# Reshaping a minibinder for an Aristolochia Bet v I protein

The target was a Bet v I/Major latex protein domain-containing protein from Aristolochia.

Target sequence: MVAGSYSKACVSAHSPASLWKASADTHNLVPKLLPQQVSHVELLEGKGGSVGAVLKFNFGQDLKHLNYVKNRVEAVDEANRVIKLRVLEGKDMGTVLKSCVYELKMDETSEGGTKTTVKMDYDTVGDTPLPKELAESMLDGVLGQTKAIDAHLHANRLLTANA

Starting binder: SVEELEEEFEELEKKMSSSDKDSEEELYEAFERFMNRAEKALKKAMDSGASDDDIKKIKKMAMKATPLLFKLIMKMFSFN

The predicted pose of the binder on its target:
Amino acid sequence: MVAGSYSKACVSAHSPASLWKASADTHNLVPKLLPQQVSHVELLEGKGGSVGAVLKFNFGQDLKHLNYVKNRVEAVDEANRVIKLRVLEGKDMGTVLKSCVYELKMDETSEGGTKTTVKMDYDTVGDTPLPKELAESMLDGVLGQTKAIDAHLHANRLLTANA
Amino acid sequence: SVEELEEEFEELEKKMSSSDKDSEEELYEAFERFMNRAEKALKKAMDSGASDDDIKKIKKMAMKATPLLFKLIMKMFSFN
Repeated sequence: MVAGSYSKACVSAHSPASLWKASADTHNLVPKLLPQQVSHVELLEGKGGSVGAVLKFNFGQDLKHLNYVKNRVEAVDEANRVIKLRVLEGKDMGTVLKSCVYELKMDETSEGGTKTTVKMDYDTVGDTPLPKELAESMLDGVLGQTKAIDAHLHANRLLTANA
Repeated sequence: SVEELEEEFEELEKKMSSSDKDSEEELYEAFERFMNRAEKALKKAMDSGASDDDIKKIKKMAMKATPLLFKLIMKMFSFN
């Protein structure tokens, strides 16, 4: 069993307050924005966006080989804009990974935008560390949801300017 | 200016058709920055009473860029 961590970040022009607020609705928005990646999301326990919530993300046609991922909201820190998500079930769980916890944090940039950092803390089943390429693909999936919400907010700004 | 936005959008479209997988994230960030600039320019033009033609050009570019942002996001998800 090997413990490790990988992280990746992305930057957007939206303020952390705006991006964080919209991201609370990720489970409803992402299937609508990226149906070929996430076909639907089931709330299995609790209330979406709250500690204790269990959500099953069913992957769409482009990602059907992954089937689904089930996670629990383990912690939410509104003041620092941190959310922790524990993976309960997923393609690599039980075979490659013994545990996997994502920590997502939104910080303000010097230009008033957002730097979103996702960190993945893991323990492996075997004695080999998680390959970097696999870890980066998993992190890209988490950040892809944030990028979809970011693009959605840009589209909404165009509608508001038209009004 | 509207001309500057048009030049930027055309350059990004060229990069879109010639991009490799390693540059997709950089291209997403460039399109996202373009969207932010276009949104600010549109608001400024509407507030200042700019011509309908200028407003329509900005709107058209931003509306065309929106699906390109999502296309790039989908490519970053699409690994096998």

All structures and binding outcomes here were predicted by computer, and none came from an assay.

## 1. Glu32Leu/Ser78Leu

Swapping in Glu32Leu/Ser78Leu was predicted to weaken binding. On the binder's second helix, Glu32 had hydrogen-bonded to the target's His154 and Ala13 backbone, whereas leucine only grazed the surface. Leu78, in the binder's tail, found new contacts with target Asp62 and Leu63. A bulky, oily group may be a poor fit for the partly polar site facing position 32.

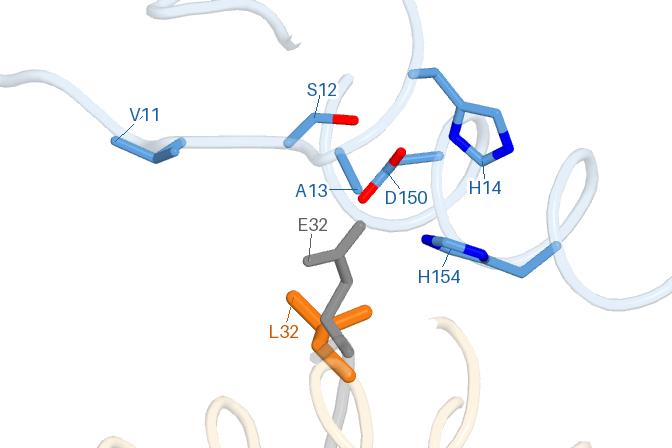
Glu32Leu, with the old side chain gray, the new one orange, and target residues including Ala13, Asp150 and His154 blue. Dashes in these pictures mark polar contacts in a single prediction; some don't hold up in repeat predictions, and the text doesn't count them.

## 2. Thr66Val/Phe70Tyr

Predicted affinity improved after Thr66Val/Phe70Tyr, both on the binder's third helix. Valine, which has a methyl where threonine has a hydroxyl, settled against target Ala155. Tyr70 kept phenylalanine's contacts with target Leu33, Ala148 and Ala151, and added hydrogen bonds to His152 and the Ala148 backbone. Either mutation could have helped, and this variant became the parent.

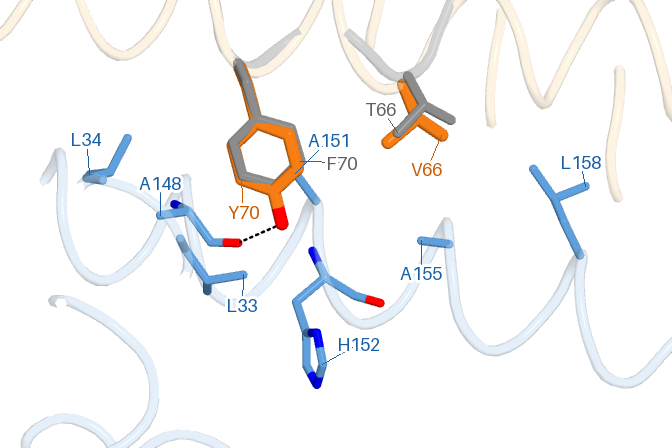
Thr66Val and Phe70Tyr beside target Leu33, Ala148, Ala151, His152 and Ala155.

## 3. Glu32Gly/Phe79Pro

The Glu32Gly/Phe79Pro change seemed to do little to predicted binding, so the parent stayed. Glycine gave up Glu32's hydrogen bonds, and proline lost the tail's packing against target Leu63, Leu66 and Ser137. Those contacts may have been dispensable, or offset by a salt bridge gained between binder Glu25 and target Lys147.

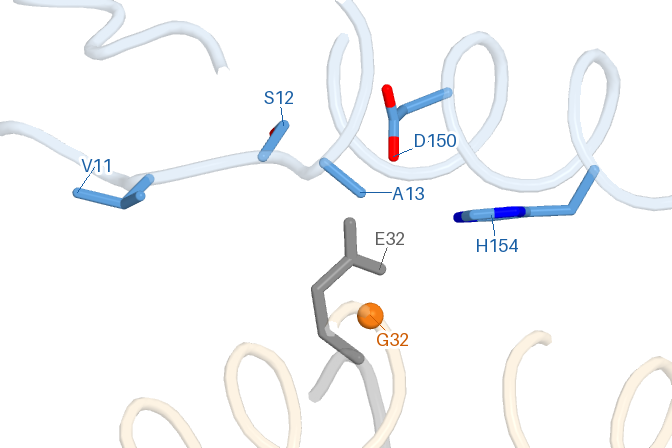
Glu32Gly near target Ala13, Asp150 and His154.

## 4. Met46Tyr/Tyr70Val

With Met46Tyr/Tyr70Val, the modelled interaction was undermined. Tyr46, on the second helix, touched target Asn162 and Ala163 but lost methionine's contact with Ala161. Val70 made no hydrogen bonds and hardly reached target Leu33 or Ala151, so removing the ring was the likelier cause.

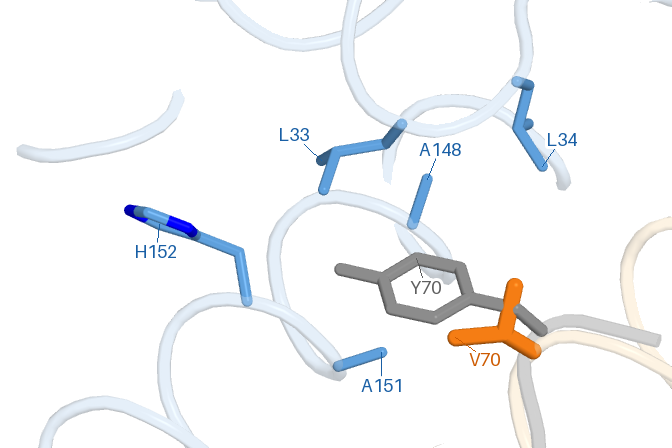
Tyr70Val among target Leu33, Leu34, Ala148, Ala151 and His152.

## 5. Glu32Leu/Phe79Ala

Applied to the parent, Glu32Leu/Phe79Ala was predicted to be detrimental to binding. Leucine again traded hydrogen bonds for glancing contact, and Ala79 had no stable hold on the target. Since glycine and proline had been tolerated here, the cost may have come from accommodating leucine more than from losing contacts.

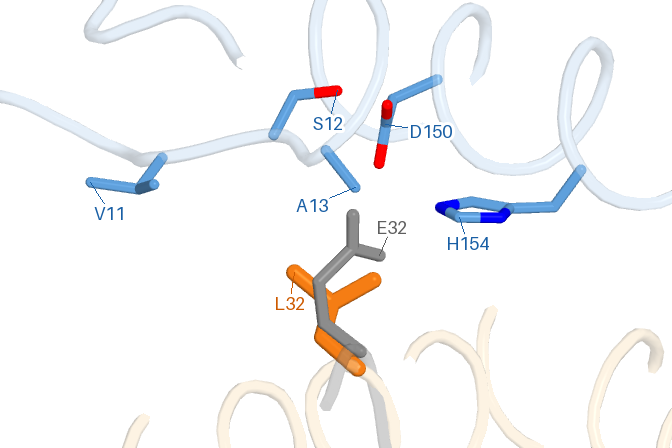
Glu32Leu facing target Val11, Asp150 and His154.

## 6. Met46Ile/Phe77Met

Swapping in Met46Ile/Phe77Met gave a stronger predicted binder, which became the parent. Ile46 added target Ala163 to its contacts with Ala161 and Asn162. Met77, late in the third helix, kept target Leu34, Gln37, Gly141 and Gly144 but let go of Leu63 and Gln145. A flexible chain may fit the shallow surface over those glycines better than a rigid ring, though neither mutation was tested alone.

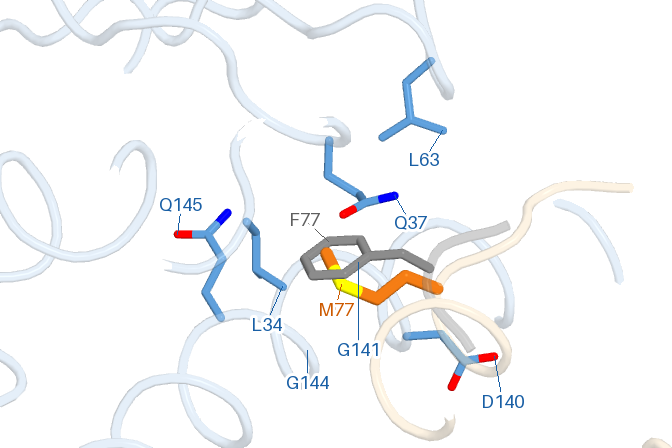
Phe77Met over target Leu34, Gln37, Gly141 and Gly144.

## 7. Ile73Tyr/Phe79Tyr

Predicted affinity fell sharply after Ile73Tyr/Phe79Tyr, and no reliable bound structure emerged. In the parent's third helix, Ile73 lay against target Gly144 and Lys147, while Phe79 touched Ser137. Facing a glycine brings a side chain close to the target's backbone, so Tyr73 may have lacked room.

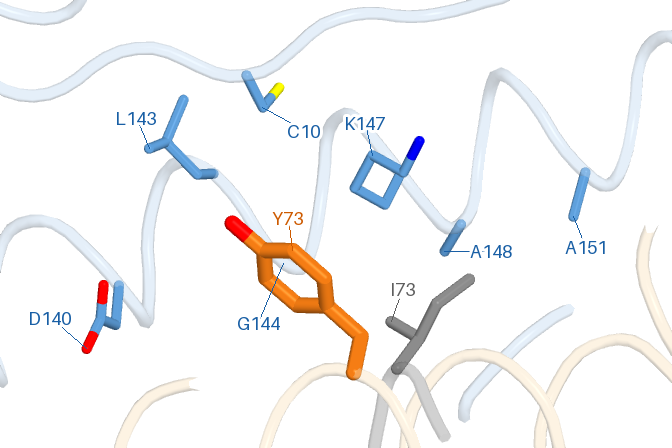
Ile73Tyr with target Gly144, Lys147 and Ala148.

## 8. Leu42Phe/Met77Leu

The Leu42Phe/Met77Leu change appeared to hurt predicted binding. Phe42, on the second helix, kept target Leu158 and Ala161 and added Ala163, but binder Ile46 lost its contact with Ala161. Leu77 retained target Gln37 and Gly141 while losing Leu34 and Gly144, perhaps because its branched chain lacked methionine's reach.

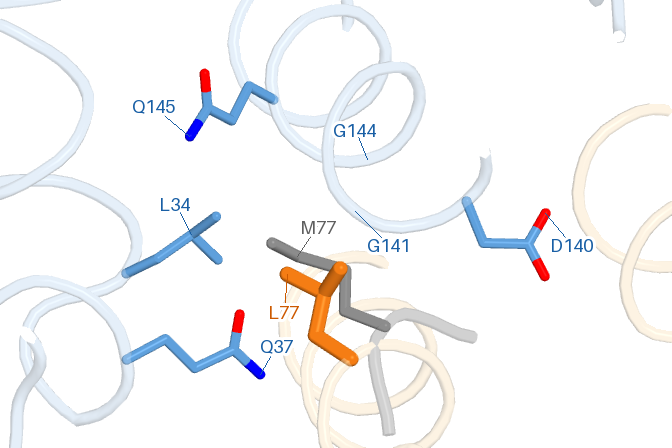
Met77Leu beside target Leu34, Gln37, Gly141 and Gly144.

## 9. Glu32Phe/Ala62Met

Glu32Phe/Ala62Met severely undermined the computed interaction. Phe32 lay along target Val11, Ser12 and Ala13, without glutamate's hydrogen bonds or its contact with His154. On the third helix, Met62 touched only target Leu158, just as alanine had. Added bulk at either site may have disturbed the fit, since binder Glu39 and Leu42 also lost contacts.

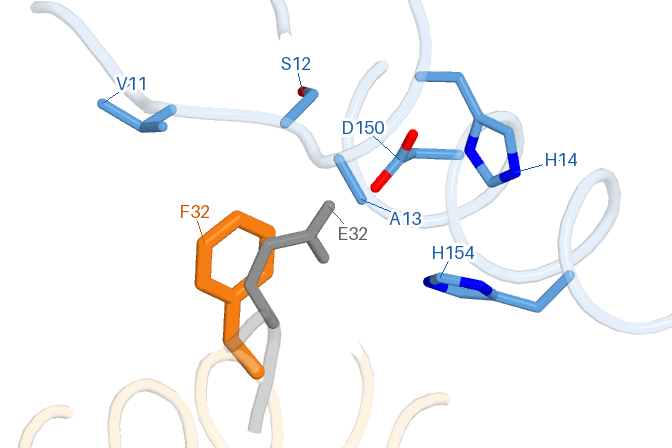
Glu32Phe along target Val11, Ser12, Ala13 and His154.

## 10. Glu32Trp/Ala62Lys

In this binder, Glu32Trp/Ala62Lys was predicted to be highly detrimental, leaving no trustworthy complex to inspect. Tryptophan put a still larger ring where glutamate had bonded to the target's His154, and lysine put a charge where alanine had met its nonpolar Leu158. Either could have disrupted docking.

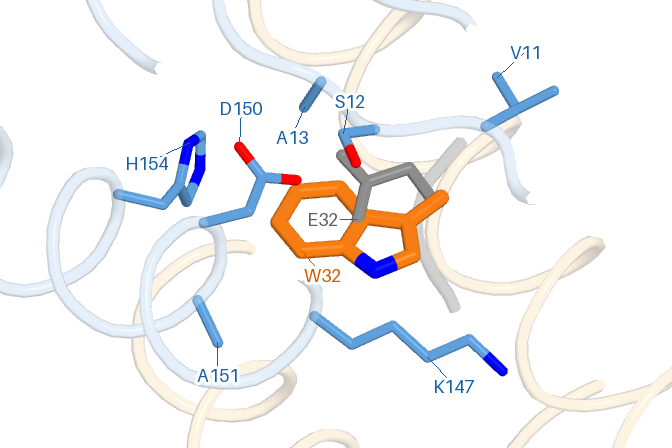
Glu32Trp near target Ala13, Asp150 and His154.

## 11. Tyr70Phe/Ile73Leu

Swapping in Tyr70Phe/Ile73Leu was expected to leave a weaker binder. Phe70 kept the ring's packing and added target Leu34, but could no longer hydrogen-bond. Leu73 kept target Lys147 and exchanged Gly144 for Ala148. The result fitted a useful role for the tyrosine hydroxyl, although leucine's different branching could also have mattered.

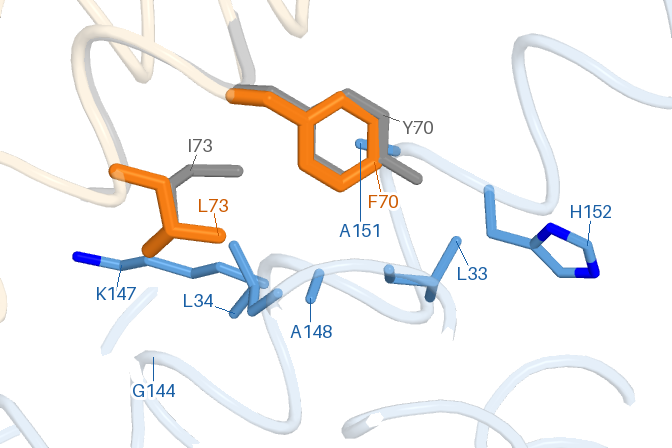
Tyr70Phe and Ile73Leu against target Leu33, Gly144, Lys147, Ala148 and His152.

## 12. Ile46Lys/Met77Phe

Modelled affinity was reduced after Ile46Lys/Met77Phe. Lys46 only brushed target Ala161, Asn162 and Ala163, where isoleucine had sat snugly, and binder Leu42 also lost Ala161. Phe77 kept methionine's contacts and regained target Leu63. Looser nonpolar packing around position 46 was a plausible cause, as was the returning ring.

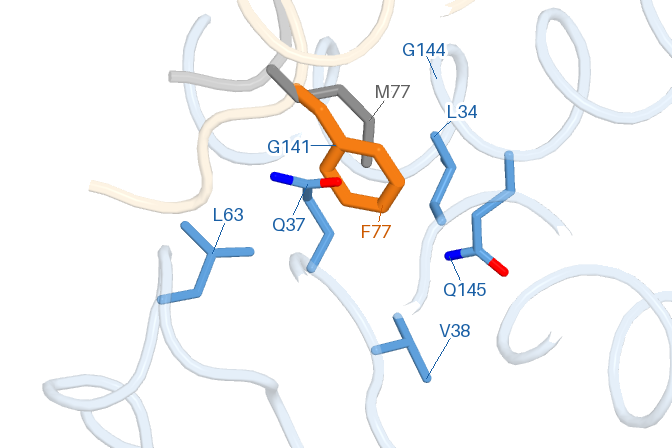
Met77Phe among target Leu34, Gln37, Leu63, Gly141 and Gly144.

## 13. Ala62Met/Ile73Arg

The Ala62Met/Ile73Arg change seemed to hurt predicted binding badly, and the binder could not be placed with confidence. Both mutations enlarged side chains that faced the target, at Leu158 and Gly144 respectively. Arg73 would also have brought a positive charge near target Lys147, so crowding and repulsion were both possible.

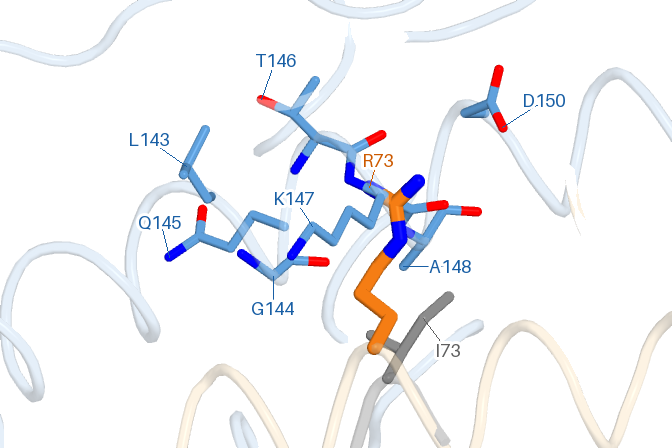
Ile73Arg laid onto the parent's pose, beside target Gly144, Lys147 and Ala148.

## 14. Glu39Pro/Val66Tyr

With Glu39Pro/Val66Tyr, the predicted interaction was greatly weakened. Glu39, on the second helix, had formed a salt bridge with target Arg157 and a hydrogen bond with His154. Proline lost both, and it also tends to distort helices. Tyr66 added target Ala151 to valine's contact with Ala155, though its size may have crowded the interface.

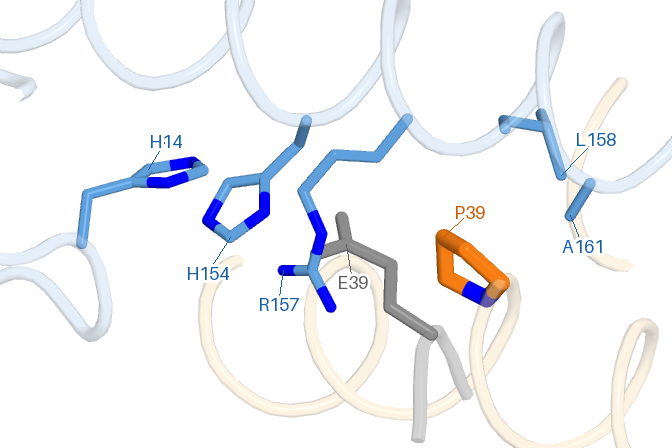
Glu39Pro facing target His154, Arg157 and Leu158.

## 15. Leu69Met/Phe79Leu

Applied to the parent, Leu69Met/Phe79Leu was predicted to be roughly neutral and was not kept. Met69, on the third helix, rested against target Ala151 as leucine had. Leu79 only skimmed target Ser137, further suggesting that the tail's ring contributed little.

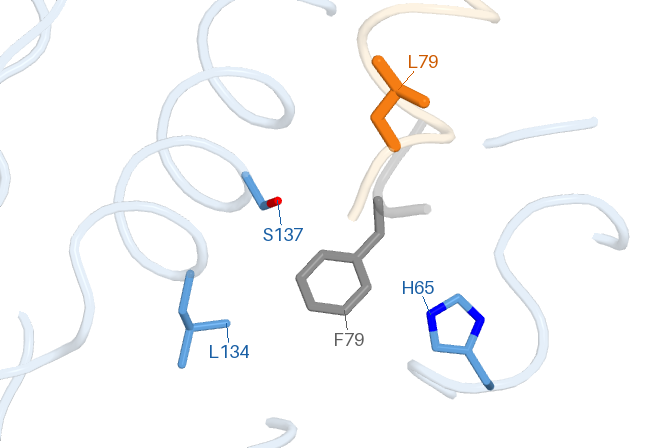
Phe79Leu near target His65, Leu134 and Ser137.

## 16. Tyr28Glu/Glu39Val

Swapping in Tyr28Glu/Glu39Val lowered predicted binding strength. On the second helix, Glu28 added a salt bridge to tyrosine's contact with target Lys147, but binder Glu25 lost its own bridge to that lysine. Val39 still touched target Arg157 and Leu158 but gave up glutamate's salt bridge and hydrogen bond. Valine is gentler on a helix than proline, so this pointed to the polar contacts themselves mattering.

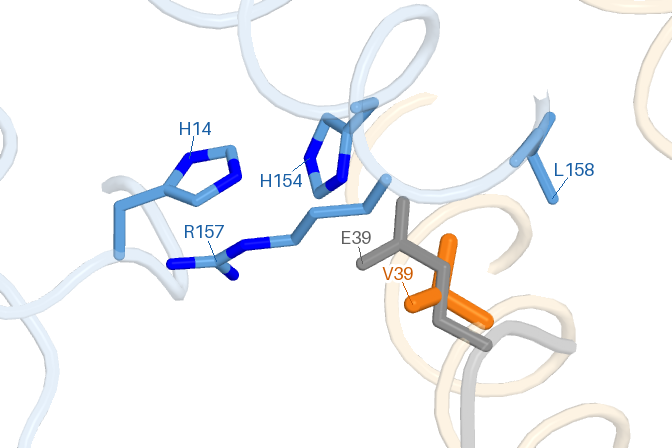
Glu39Val beside target His154, Arg157 and Leu158.

## 17. Ile46Met/Ile73Val

Computed affinity was about unchanged after Ile46Met/Ile73Val, and the parent was retained. Met46 kept target Ala161 and Asn162 but lost Ala163. Val73 held target Gly144 and Lys147 and gained Leu34, suggesting that a compact side chain branched close to the backbone was enough.

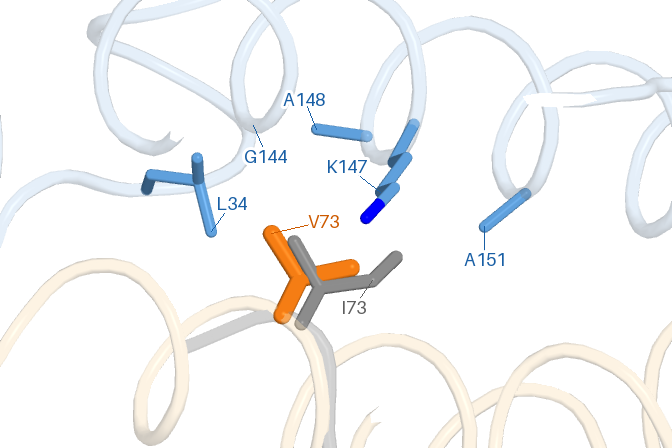
Ile73Val against target Leu34, Gly144 and Lys147.

## The resulting binder

The best design was variant 6, carrying Met46Ile/Thr66Val/Phe70Tyr/Phe77Met. It was predicted to bind far better than the starting design, with a confidently modelled interface.

Final binder: SVEELEEEFEELEKKMSSSDKDSEEELYEAFERFMNRAEKALKKAIDSGASDDDIKKIKKMAMKAVPLLYKLIMKMMSFN

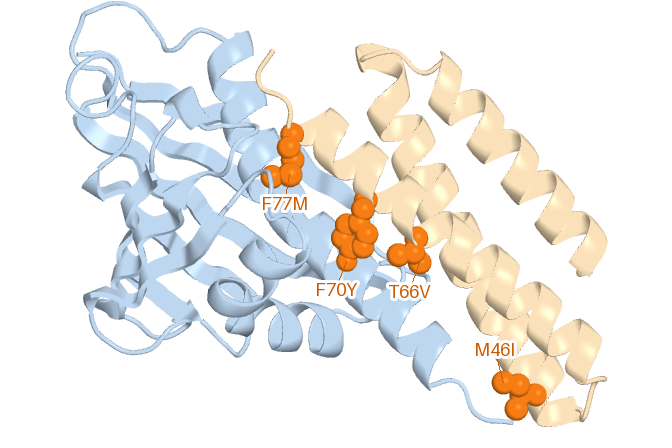
The final complex, with the target pale blue, the binder pale orange and the side chains that differ from the start as orange spheres.

## What the target wants

The predictions favored a closely fitted, mostly nonpolar third helix lying along the target from Gly141 to Leu159. On the binder, that meant small Ala62 and Val66, leucine or methionine at 69, isoleucine or valine at 73, and flexible Met77. Position 70 did best with tyrosine, which supplied both a ring for packing and a hydroxyl for hydrogen bonding.

On the binder's second helix, they favored Glu39 to pair with target His154 and Arg157, followed by aliphatic Leu42 and isoleucine or methionine at 46 near target Ala161. Binder position 32 accepted glutamate or glycine, and tail position 79 was fairly forgiving.

The predictions argued against bulky hydrophobic residues at binder position 32, large or positively charged ones at 62 and 73, and removing the acid at 39. Because mutations always came in pairs, these preferences remain inferences, firmest where several variants agreed.